# Mutating a nanobody against a bacterial ParE-like toxin domain-containing protein

Our target is a bacterial ParE-like toxin domain-containing protein: MKSSVTKTFRKRLSELPKSIQEQAVKAYALWKKDPYHPSLQFKRVSQRQPIYSARVTISYRVLGLLESNHIYWYWIGTHDEYDELLKRM

We start from this nanobody, numbered sequentially rather than by an antibody scheme: QVQLQESGGGLVQAGGSLRLSCAASGRTDDVLAMGWFRQAPGKEREFVTAINSIAGRTNYADSVKGRFTISRDNAKNTAYLQMNSLKPEDTAVYYCAGVDGLPVLTLDVVDYWGQGTQVTVSS

In silico complex, binder last:
């Protein structure tokens, strides 16, 4: 499965604490090797659209859009922000 | 926080063409989907087309497929709708729409609406 990150994702990531940025890099490297590693909790989170989530830390999540066997990571943020987005999906 | 400004509407003969523009201004970084809905007199607002800013994927209502084309200039935060082979049933107010935080455009998730621009197609 191919993947990339969006410009918006990179901007959001750069605004996060440095420790979270480092953990996001590690999570992405792990996801590329083993996307179903239990620590990632990689799963589809919307029935209406092909949106997937993964865990960076207990408090941070990422969202990706699957199109044509390619995941575009478009969002990173806190678990509280993530919960609010999920209510709209 | 985001303002959508539509332009390009007007009166055109059947078979003709128009191009609509929708310029987004303000805090647009998280506007992940843009597109158009339309509303004819006495009818409910209906989806026309959308484009996401993630992969540039487009979606069209069946009634406009092959005639309408949506595109987006990300540098200008502007979406364009090229409408060709126009029919009288395309007559409506066209509303630009934008969605914050989601890469999909459906009526229930729209965060921002433009003021609307009238498109009238005469026989």
């Amino acid at each position: 499965m191919k993947s990339s990150v969006t410009k918006t994702f990179r901007k959001r990531l750069s605004e996060l604490p440095k420790s979270i940025q480092e953990q996001a890099v590690k999570a992405y490297a792990l996801w590329k090797k083993d996307p179903y590693h239990p620590s990632l909790q990689f799963k589809r989170v919307s029935q209406r659209q092909p949106i997937y989530s993964a865990r960076v830390t207990i408090s941070y999540r990422v969202l990706g859009l699957l199109e044509s066997n390619h995941i575009y990571w478009y969002w990173i943020g806190t678990h509280d922000e993530y919960d609010e987005l999920l209510k709209r999906m | 926080q985001v303002q959508l400004q539509e332009s390009g509407g007007g009166l055109v003969q059947a078979g003709g063409s128009l191009r609509l523009s929708c310029a987004a201004s303000g805090r647009t970084d998280d506007v992940l989907a843009m597109g158009w809905f339309r509303q004819a007199p006495g009818k409910e607002r209906e989806f026309v087309t959308a484009i996401n800013s993630i992969a540039g994927r487009t979606n069209y209502a069946d009634s406009v497929k092959g005639r309408f084309t949506i595109s987006r200039d990300n540098a200008k935060n502007t979406a364009y709708l090229q409408m060709n082979s126009l029919k009288p049933e395309d007559t409506a107010v066209y509303y630009c729409a934008g969605v914050d935080g989601l890469p999909v455009l459906t009526l229930d998730v729209v965060d921002y609406w433009g003021q609307g621009t009238q498109v009238t197609v005469s026989s």

All the structures and binding effects here are computed, not measured in a laboratory.

## D29L

We begin in the nanobody's CDR1 with D29L. The aspartate makes a backbone hydrogen bond to target T8 and a salt bridge with target K11.

Relative to the incumbent, our best design so far, D29L is predicted to be neutral for binding, so we keep the starting sequence. Leucine retains the hydrogen bond and rests against both target residues, which may compensate for the lost salt bridge.

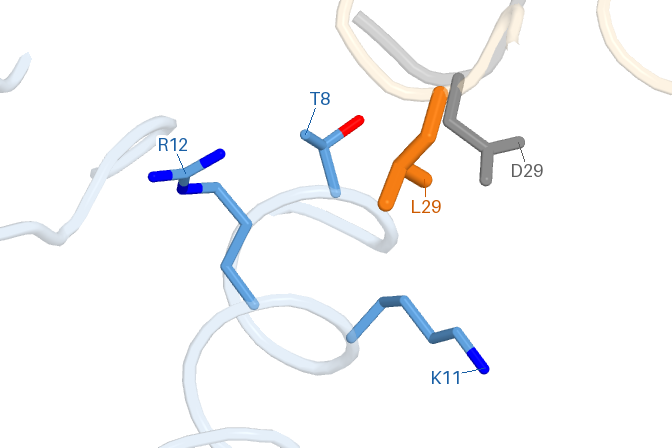
D29L, with the old side chain in gray, the new one in orange, and target T8, K11 and R12 in blue. Throughout, dashed lines are the polar contacts of just the one model drawn; some don't hold up in repeat predictions, and the text doesn't count them.

## V109I

Now take V109I in CDR3, where the valine has a backbone hydrogen bond to target R88.

The mutation is neutral with respect to predicted affinity, and the incumbent stays. Isoleucine packs against R88 but lacks the hydrogen bond, apparently an even trade.

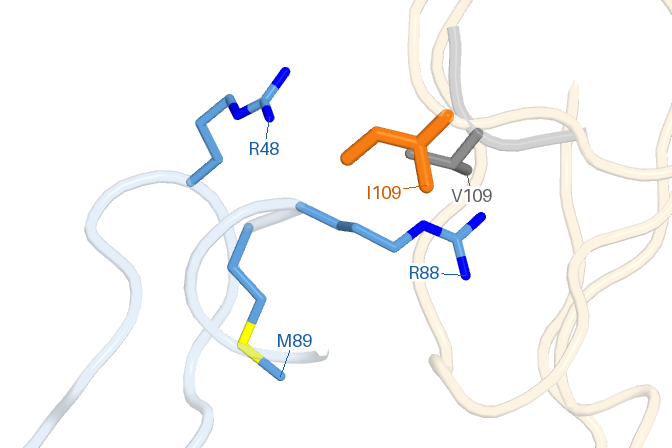
V109I beside target R48, R88 and M89.

## D108Y

Next door, D108Y replaces an aspartate that forms a salt bridge with target R48.

The modelled interface is worse than the incumbent's, so we keep D108. The tyrosine cannot be placed with confidence, which leaves the lost charge pairing as only a plausible explanation.

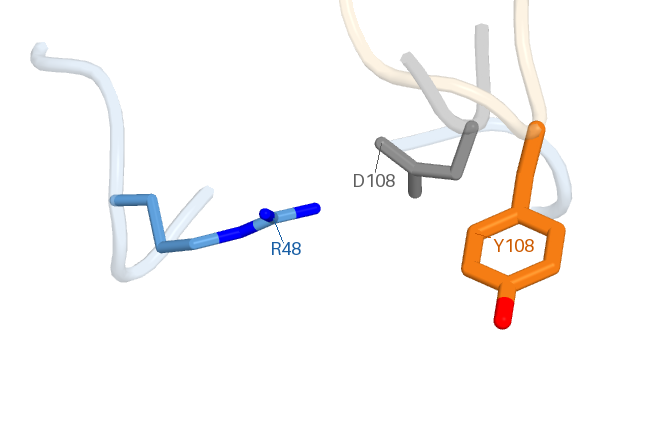
D108Y with target R48.

## V104F

Our next candidate is V104F, also in CDR3. The valine touches target Q49.

With this mutation, binding is expected to be far better, and the candidate becomes the incumbent. Phenylalanine keeps Q49 and also reaches target R48, I51 and M89. Its ring probably covers hydrophobic surface that valine is too short to reach.

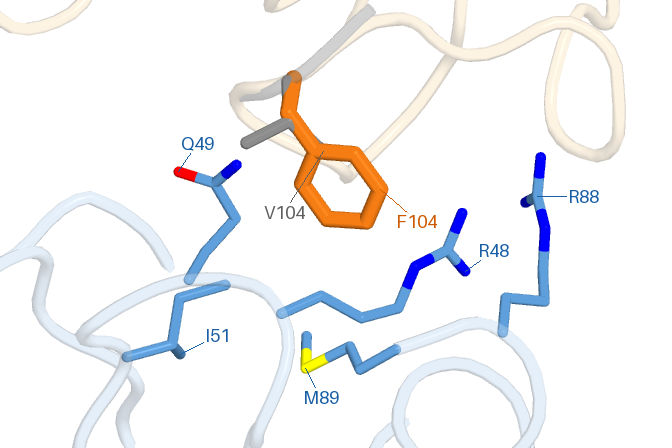
V104F among target R48, Q49, I51, R88 and M89.

## G101N

G101N adds a side chain to a CDR3 glycine that only grazes target Y74 and L85.

It is predicted to benefit binding relative to the incumbent, and we carry it forward alongside F104. Asparagine lies against target W75 and L85, and the binder's L102 now meets L85 too. The gain plausibly comes from filling space along the loop.

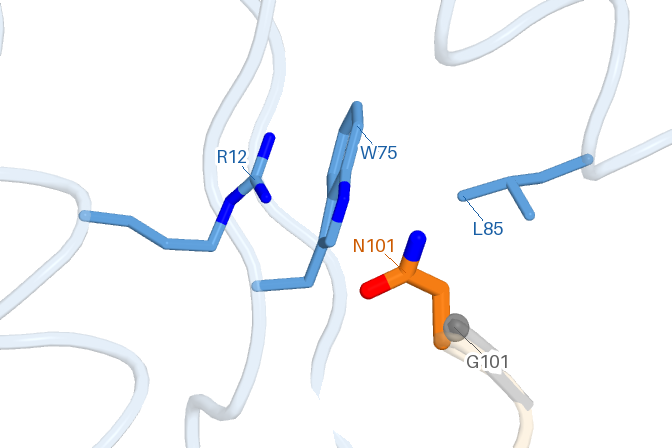
G101N near target R12, W75 and L85.

## D29E

Back in CDR1, D29E lengthens an aspartate that currently rests on target K11 and forms a salt bridge with it.

Predicted affinity is about unchanged, so D29 stays. Glutamate makes only faint contact with target T8 and K11, again suggesting that this salt bridge contributes little.

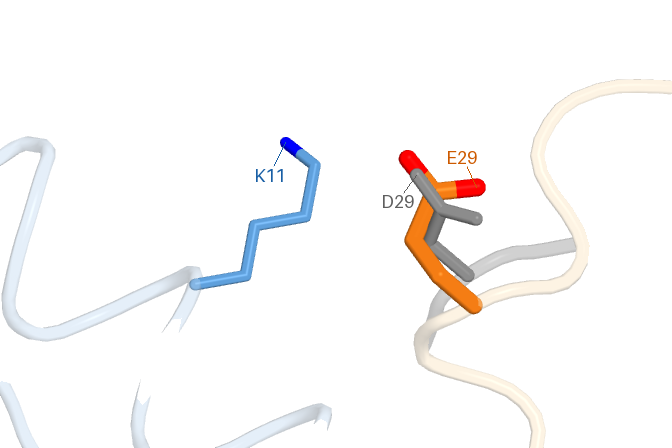
D29E with target K11.

## V109H and D111E

This candidate pairs V109H with D111E in CDR3. In the incumbent, V109 just brushes target R88, while D111 forms a salt bridge with it.

The computed interface is worse than the incumbent's, and we take neither mutation. Histidine packs against R88 with a backbone hydrogen bond, and glutamate preserves the salt bridge, but binder L102 loses target L85. The larger residues may shift the loop, though we cannot assign the cost to either alone.

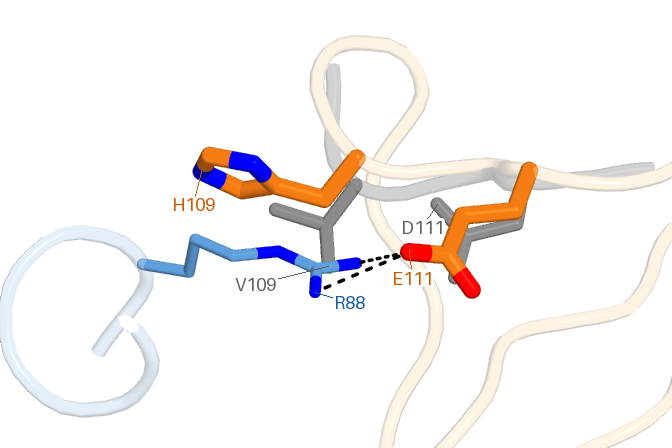
V109H and D111E around target R88.

## N52I

Let's move to CDR2 and N52I. The asparagine has only marginal contact with target L65.

If we make this mutation, binding is expected to be comparable, so the incumbent stands. Isoleucine finds no lasting contact. Elsewhere, binder R57 gains a hydrogen bond to target Q49 and binder F104 settles against target M89, without evident net benefit.

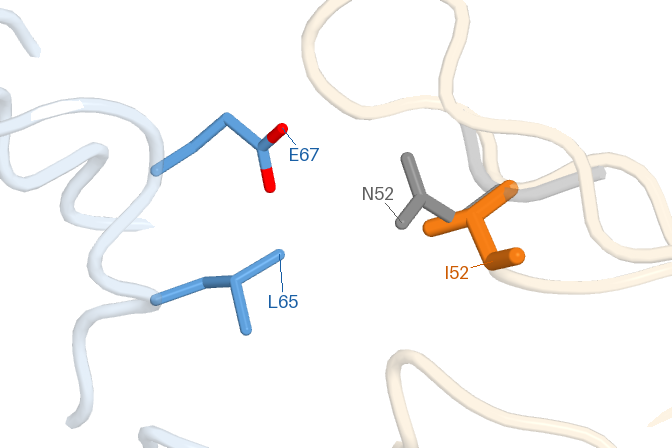
N52I near target L65 and E67.

## D111Y

D111Y changes just the CDR3 aspartate that pairs with target R88.

The prediction is that this is detrimental to binding, and we retain D111. Tyrosine hardly engages R88, and binder L102 loses target L85. A short acidic side chain may both hold the arginine and help seat the loop.

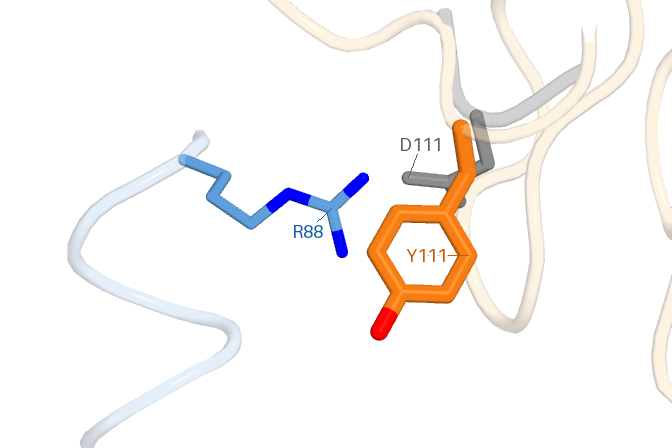
D111Y with target R88.

## P103Y

Now consider P103Y. This CDR3 proline sits against I51, L65 and Y74 on the target's strands.

The mutation sharply reduces predicted affinity, so proline stays. Tyrosine keeps I51 and L65 and adds packing and a hydrogen bond with target Q49, but it gives up Y74, while binder L102 comes off target L85. Proline's compact ring and constrained backbone probably suit this surface better.

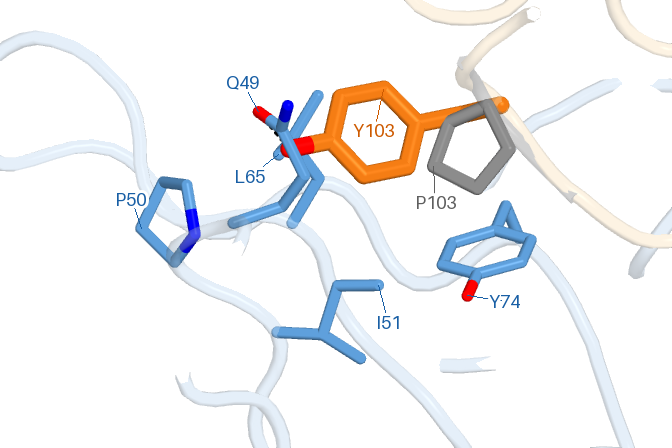
P103Y among target Q49, P50, I51, L65 and Y74.

## L102D and D111M

Here we combine L102D and D111M in CDR3. The leucine lies against target L85, R88 and M89, and the aspartate pairs with R88.

The modelled interface is far worse than the incumbent's, and we drop both. D102 has no stable partner, and M111 only skims R88. Binder D100 gains a backbone hydrogen bond to R88, and binder F104 reaches target L65. Losing hydrophobic packing and a salt bridge together probably outweighs those gains.

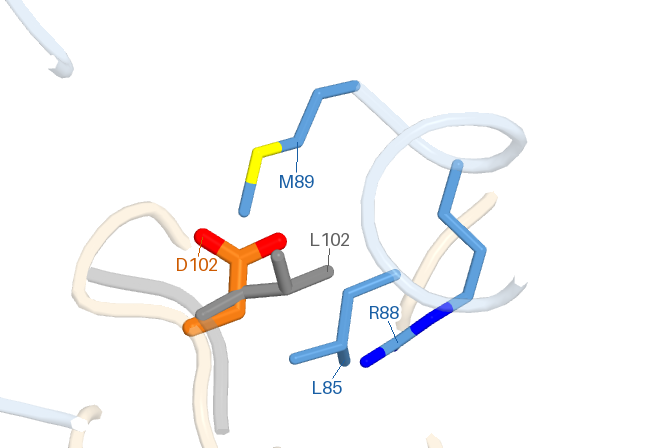
L102D beside target L85, R88 and M89.

## A55V and T106R

This candidate has A55V in CDR2 and T106R in CDR3. The alanine touches target E67 and Y72, while the threonine currently has no consistent contact.

With both mutations, binding is expected to be better, and we have a new incumbent. Valine meets the same residues as alanine, perhaps more snugly. Arginine packs against target R48, despite their like charges, and hydrogen bonds to the backbone of target R88. Binder F104 also picks up target M89. This comparison alone cannot divide the credit.

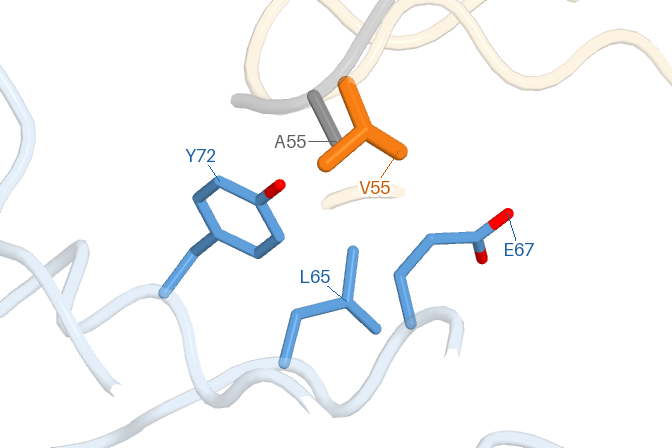
A55V near target L65, E67 and Y72.

## L102W

L102W puts tryptophan in place of the CDR3 leucine that contacts target L85, R88 and M89.

Relative to the incumbent, it is predicted to be highly detrimental to binding, so leucine remains. Tryptophan keeps M89 but exchanges L85 and R88 for target I51. Nearby, binder P103 loses target L65, binder F104 loses M89, and binder V109 loses its backbone hydrogen bond to R88. The bulky ring seems to displace its neighbours.

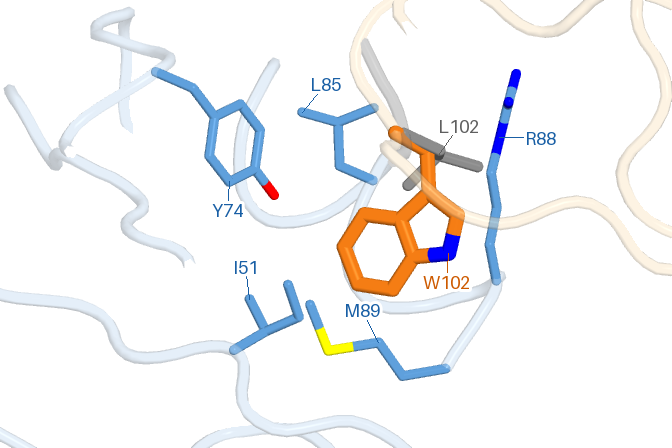
L102W among target I51, Y74, L85, R88 and M89.

## D29W

We return to CDR1 for D29W. The aspartate now has a backbone hydrogen bond to target T8 and leans on target K11.

The mutation leaves computed affinity about the same, and we keep the incumbent. Tryptophan reproduces both contacts. Together with leucine and glutamate, it suggests that the side chain matters little here.

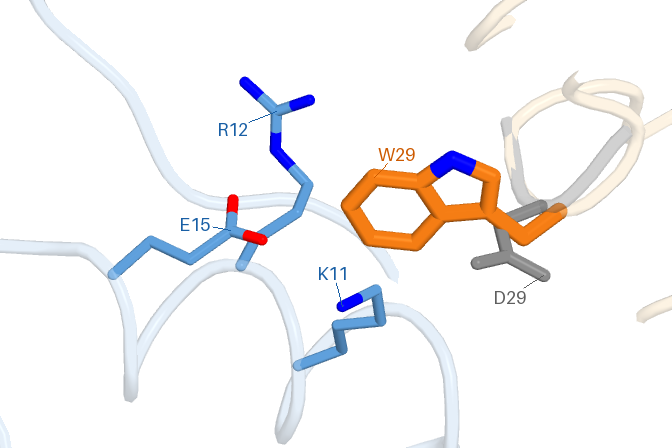
D29W beside target K11, R12 and E15.

## P103F

P103F places phenylalanine where the CDR3 proline meets target I51, L65 and Y74.

The predicted interface is much worse than the incumbent's, so we set it aside. Phenylalanine keeps those partners and adds target Q49, and binder L32 gains target T8, but binder F104 loses I51. The contacts hardly explain so large a drop; crowding or the loss of proline's rigidity might.

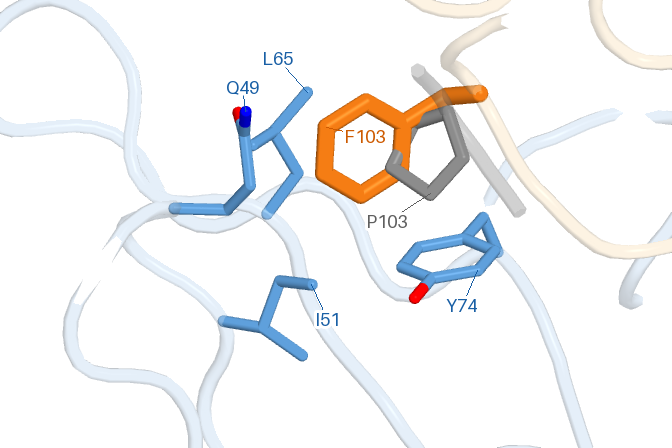
P103F with target Q49, I51, L65 and Y74.

## P103E

With P103E, the same proline, resting on target I51, L65 and Y74, becomes glutamate.

Binding is expected to be far poorer, and the incumbent holds. Glutamate touches target Q49 and L65 but leaves I51 and Y74, and binder L102 loses target L85. Since aromatic and acidic replacements fare similarly, proline's own shape probably matters.

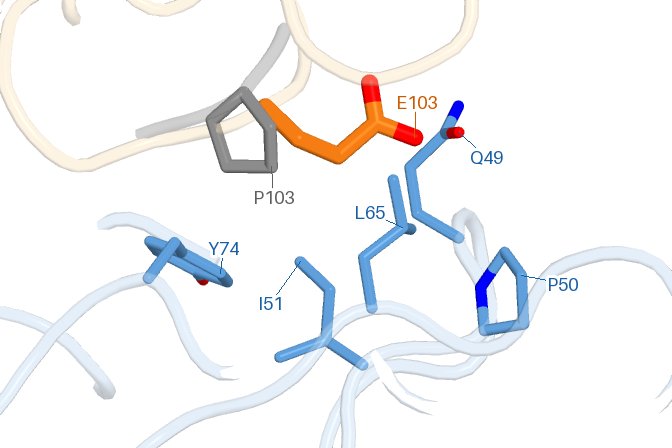
P103E among target Q49, P50, I51, L65 and Y74.

## I54K

In CDR2, I54K replaces an isoleucine lying against target L65, Y72 and Y74.

This is predicted to be strongly detrimental to binding, so we keep I54. Lysine abandons those residues, touching target T6 and hydrogen bonding to target T8 instead, while binder V55 loses target E67. A charged side chain is probably a poor match for that hydrophobic, aromatic patch.

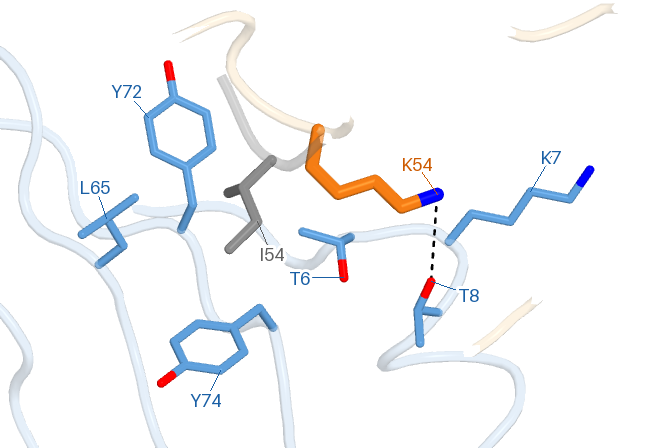
I54K with target T6, K7, T8, L65, Y72 and Y74.

## V55A

V55A restores the original CDR2 alanine while leaving binder R106 in place. The valine contacts target E67 and Y72.

The mutation reduces predicted affinity, and valine stays. Alanine has the same partners, so valine's extra methyl groups presumably fill the space better. This isolates a benefit from V55, while the separate contribution of R106 remains unknown.

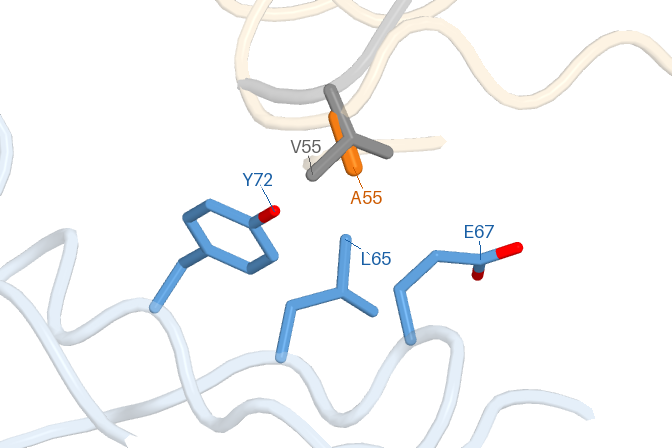
V55A near target L65, E67 and Y72.

## L102E

L102E introduces an acid where the CDR3 leucine touches target L85, R88 and M89.

The computed interface is worse than the incumbent's, so we retain leucine. Glutamate keeps L85 and forms a salt bridge with R88, but loses M89. Binder D100 gains a backbone hydrogen bond to R88 as binder V109 loses one. The charge pair apparently cannot replace leucine's hydrophobic fit.

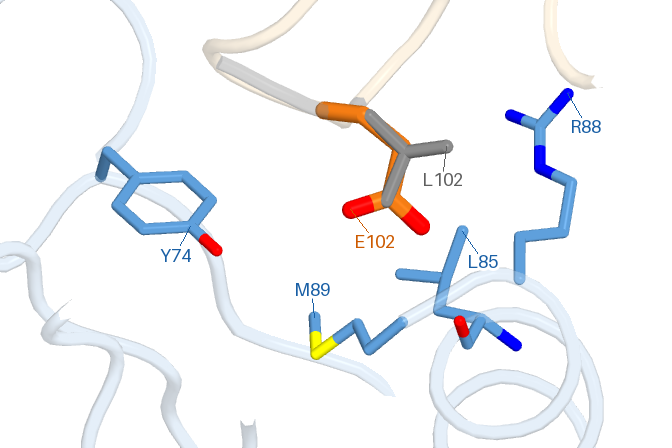
L102E beside target Y74, L85, R88 and M89.

## The design with A55V, G101N, V104F and T106R

Our overall best carries these four mutations. Its interface is modelled with confidence, and it is predicted to bind far better than the starting nanobody.

Here is its sequence: QVQLQESGGGLVQAGGSLRLSCAASGRTDDVLAMGWFRQAPGKEREFVTAINSIVGRTNYADSVKGRFTISRDNAKNTAYLQMNSLKPEDTAVYYCAGVDNLPFLRLDVVDYWGQGTQVTVSS

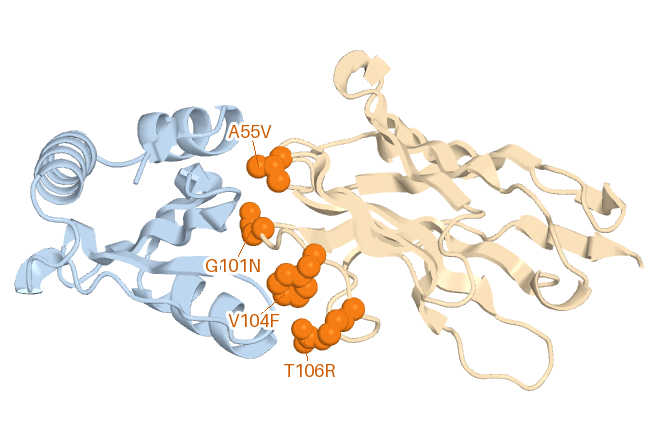
The whole final complex, with the target in pale blue, the binder in pale orange, and side chains that differ from the start as orange spheres.

So what does this target want? The predictions favor closely fitted hydrophobic packing from CDR3 and CDR2. In CDR3, that means leucine at 102 against target L85, R88 and M89, proline at 103 against target I51, L65 and Y74, and phenylalanine at 104 reaching target Q49, I51 and M89. Asparagine at 101 extends the contact to target W75 and L85. In CDR2, they favor isoleucine at 54 on target L65, Y72 and Y74, with valine rather than alanine beside it at 55.

Around that core, they favor aspartate at binder position 111, paired with target R88. Aspartate is also preferred to tyrosine at 108, although its initial salt bridge is absent from the final model. Arginine at 106 is supported only in company with V55. Binder position 29 accepts every replacement tried without gain, and isoleucine at 52 or 109 changes little.

Finally, the predictions argue against lysine at binder position 54, acids or large aromatic rings at 102 and 103, and giving up the charge at 111. At the core positions, a new hydrogen bond or salt bridge is not predicted to make up for losing a side chain that fits.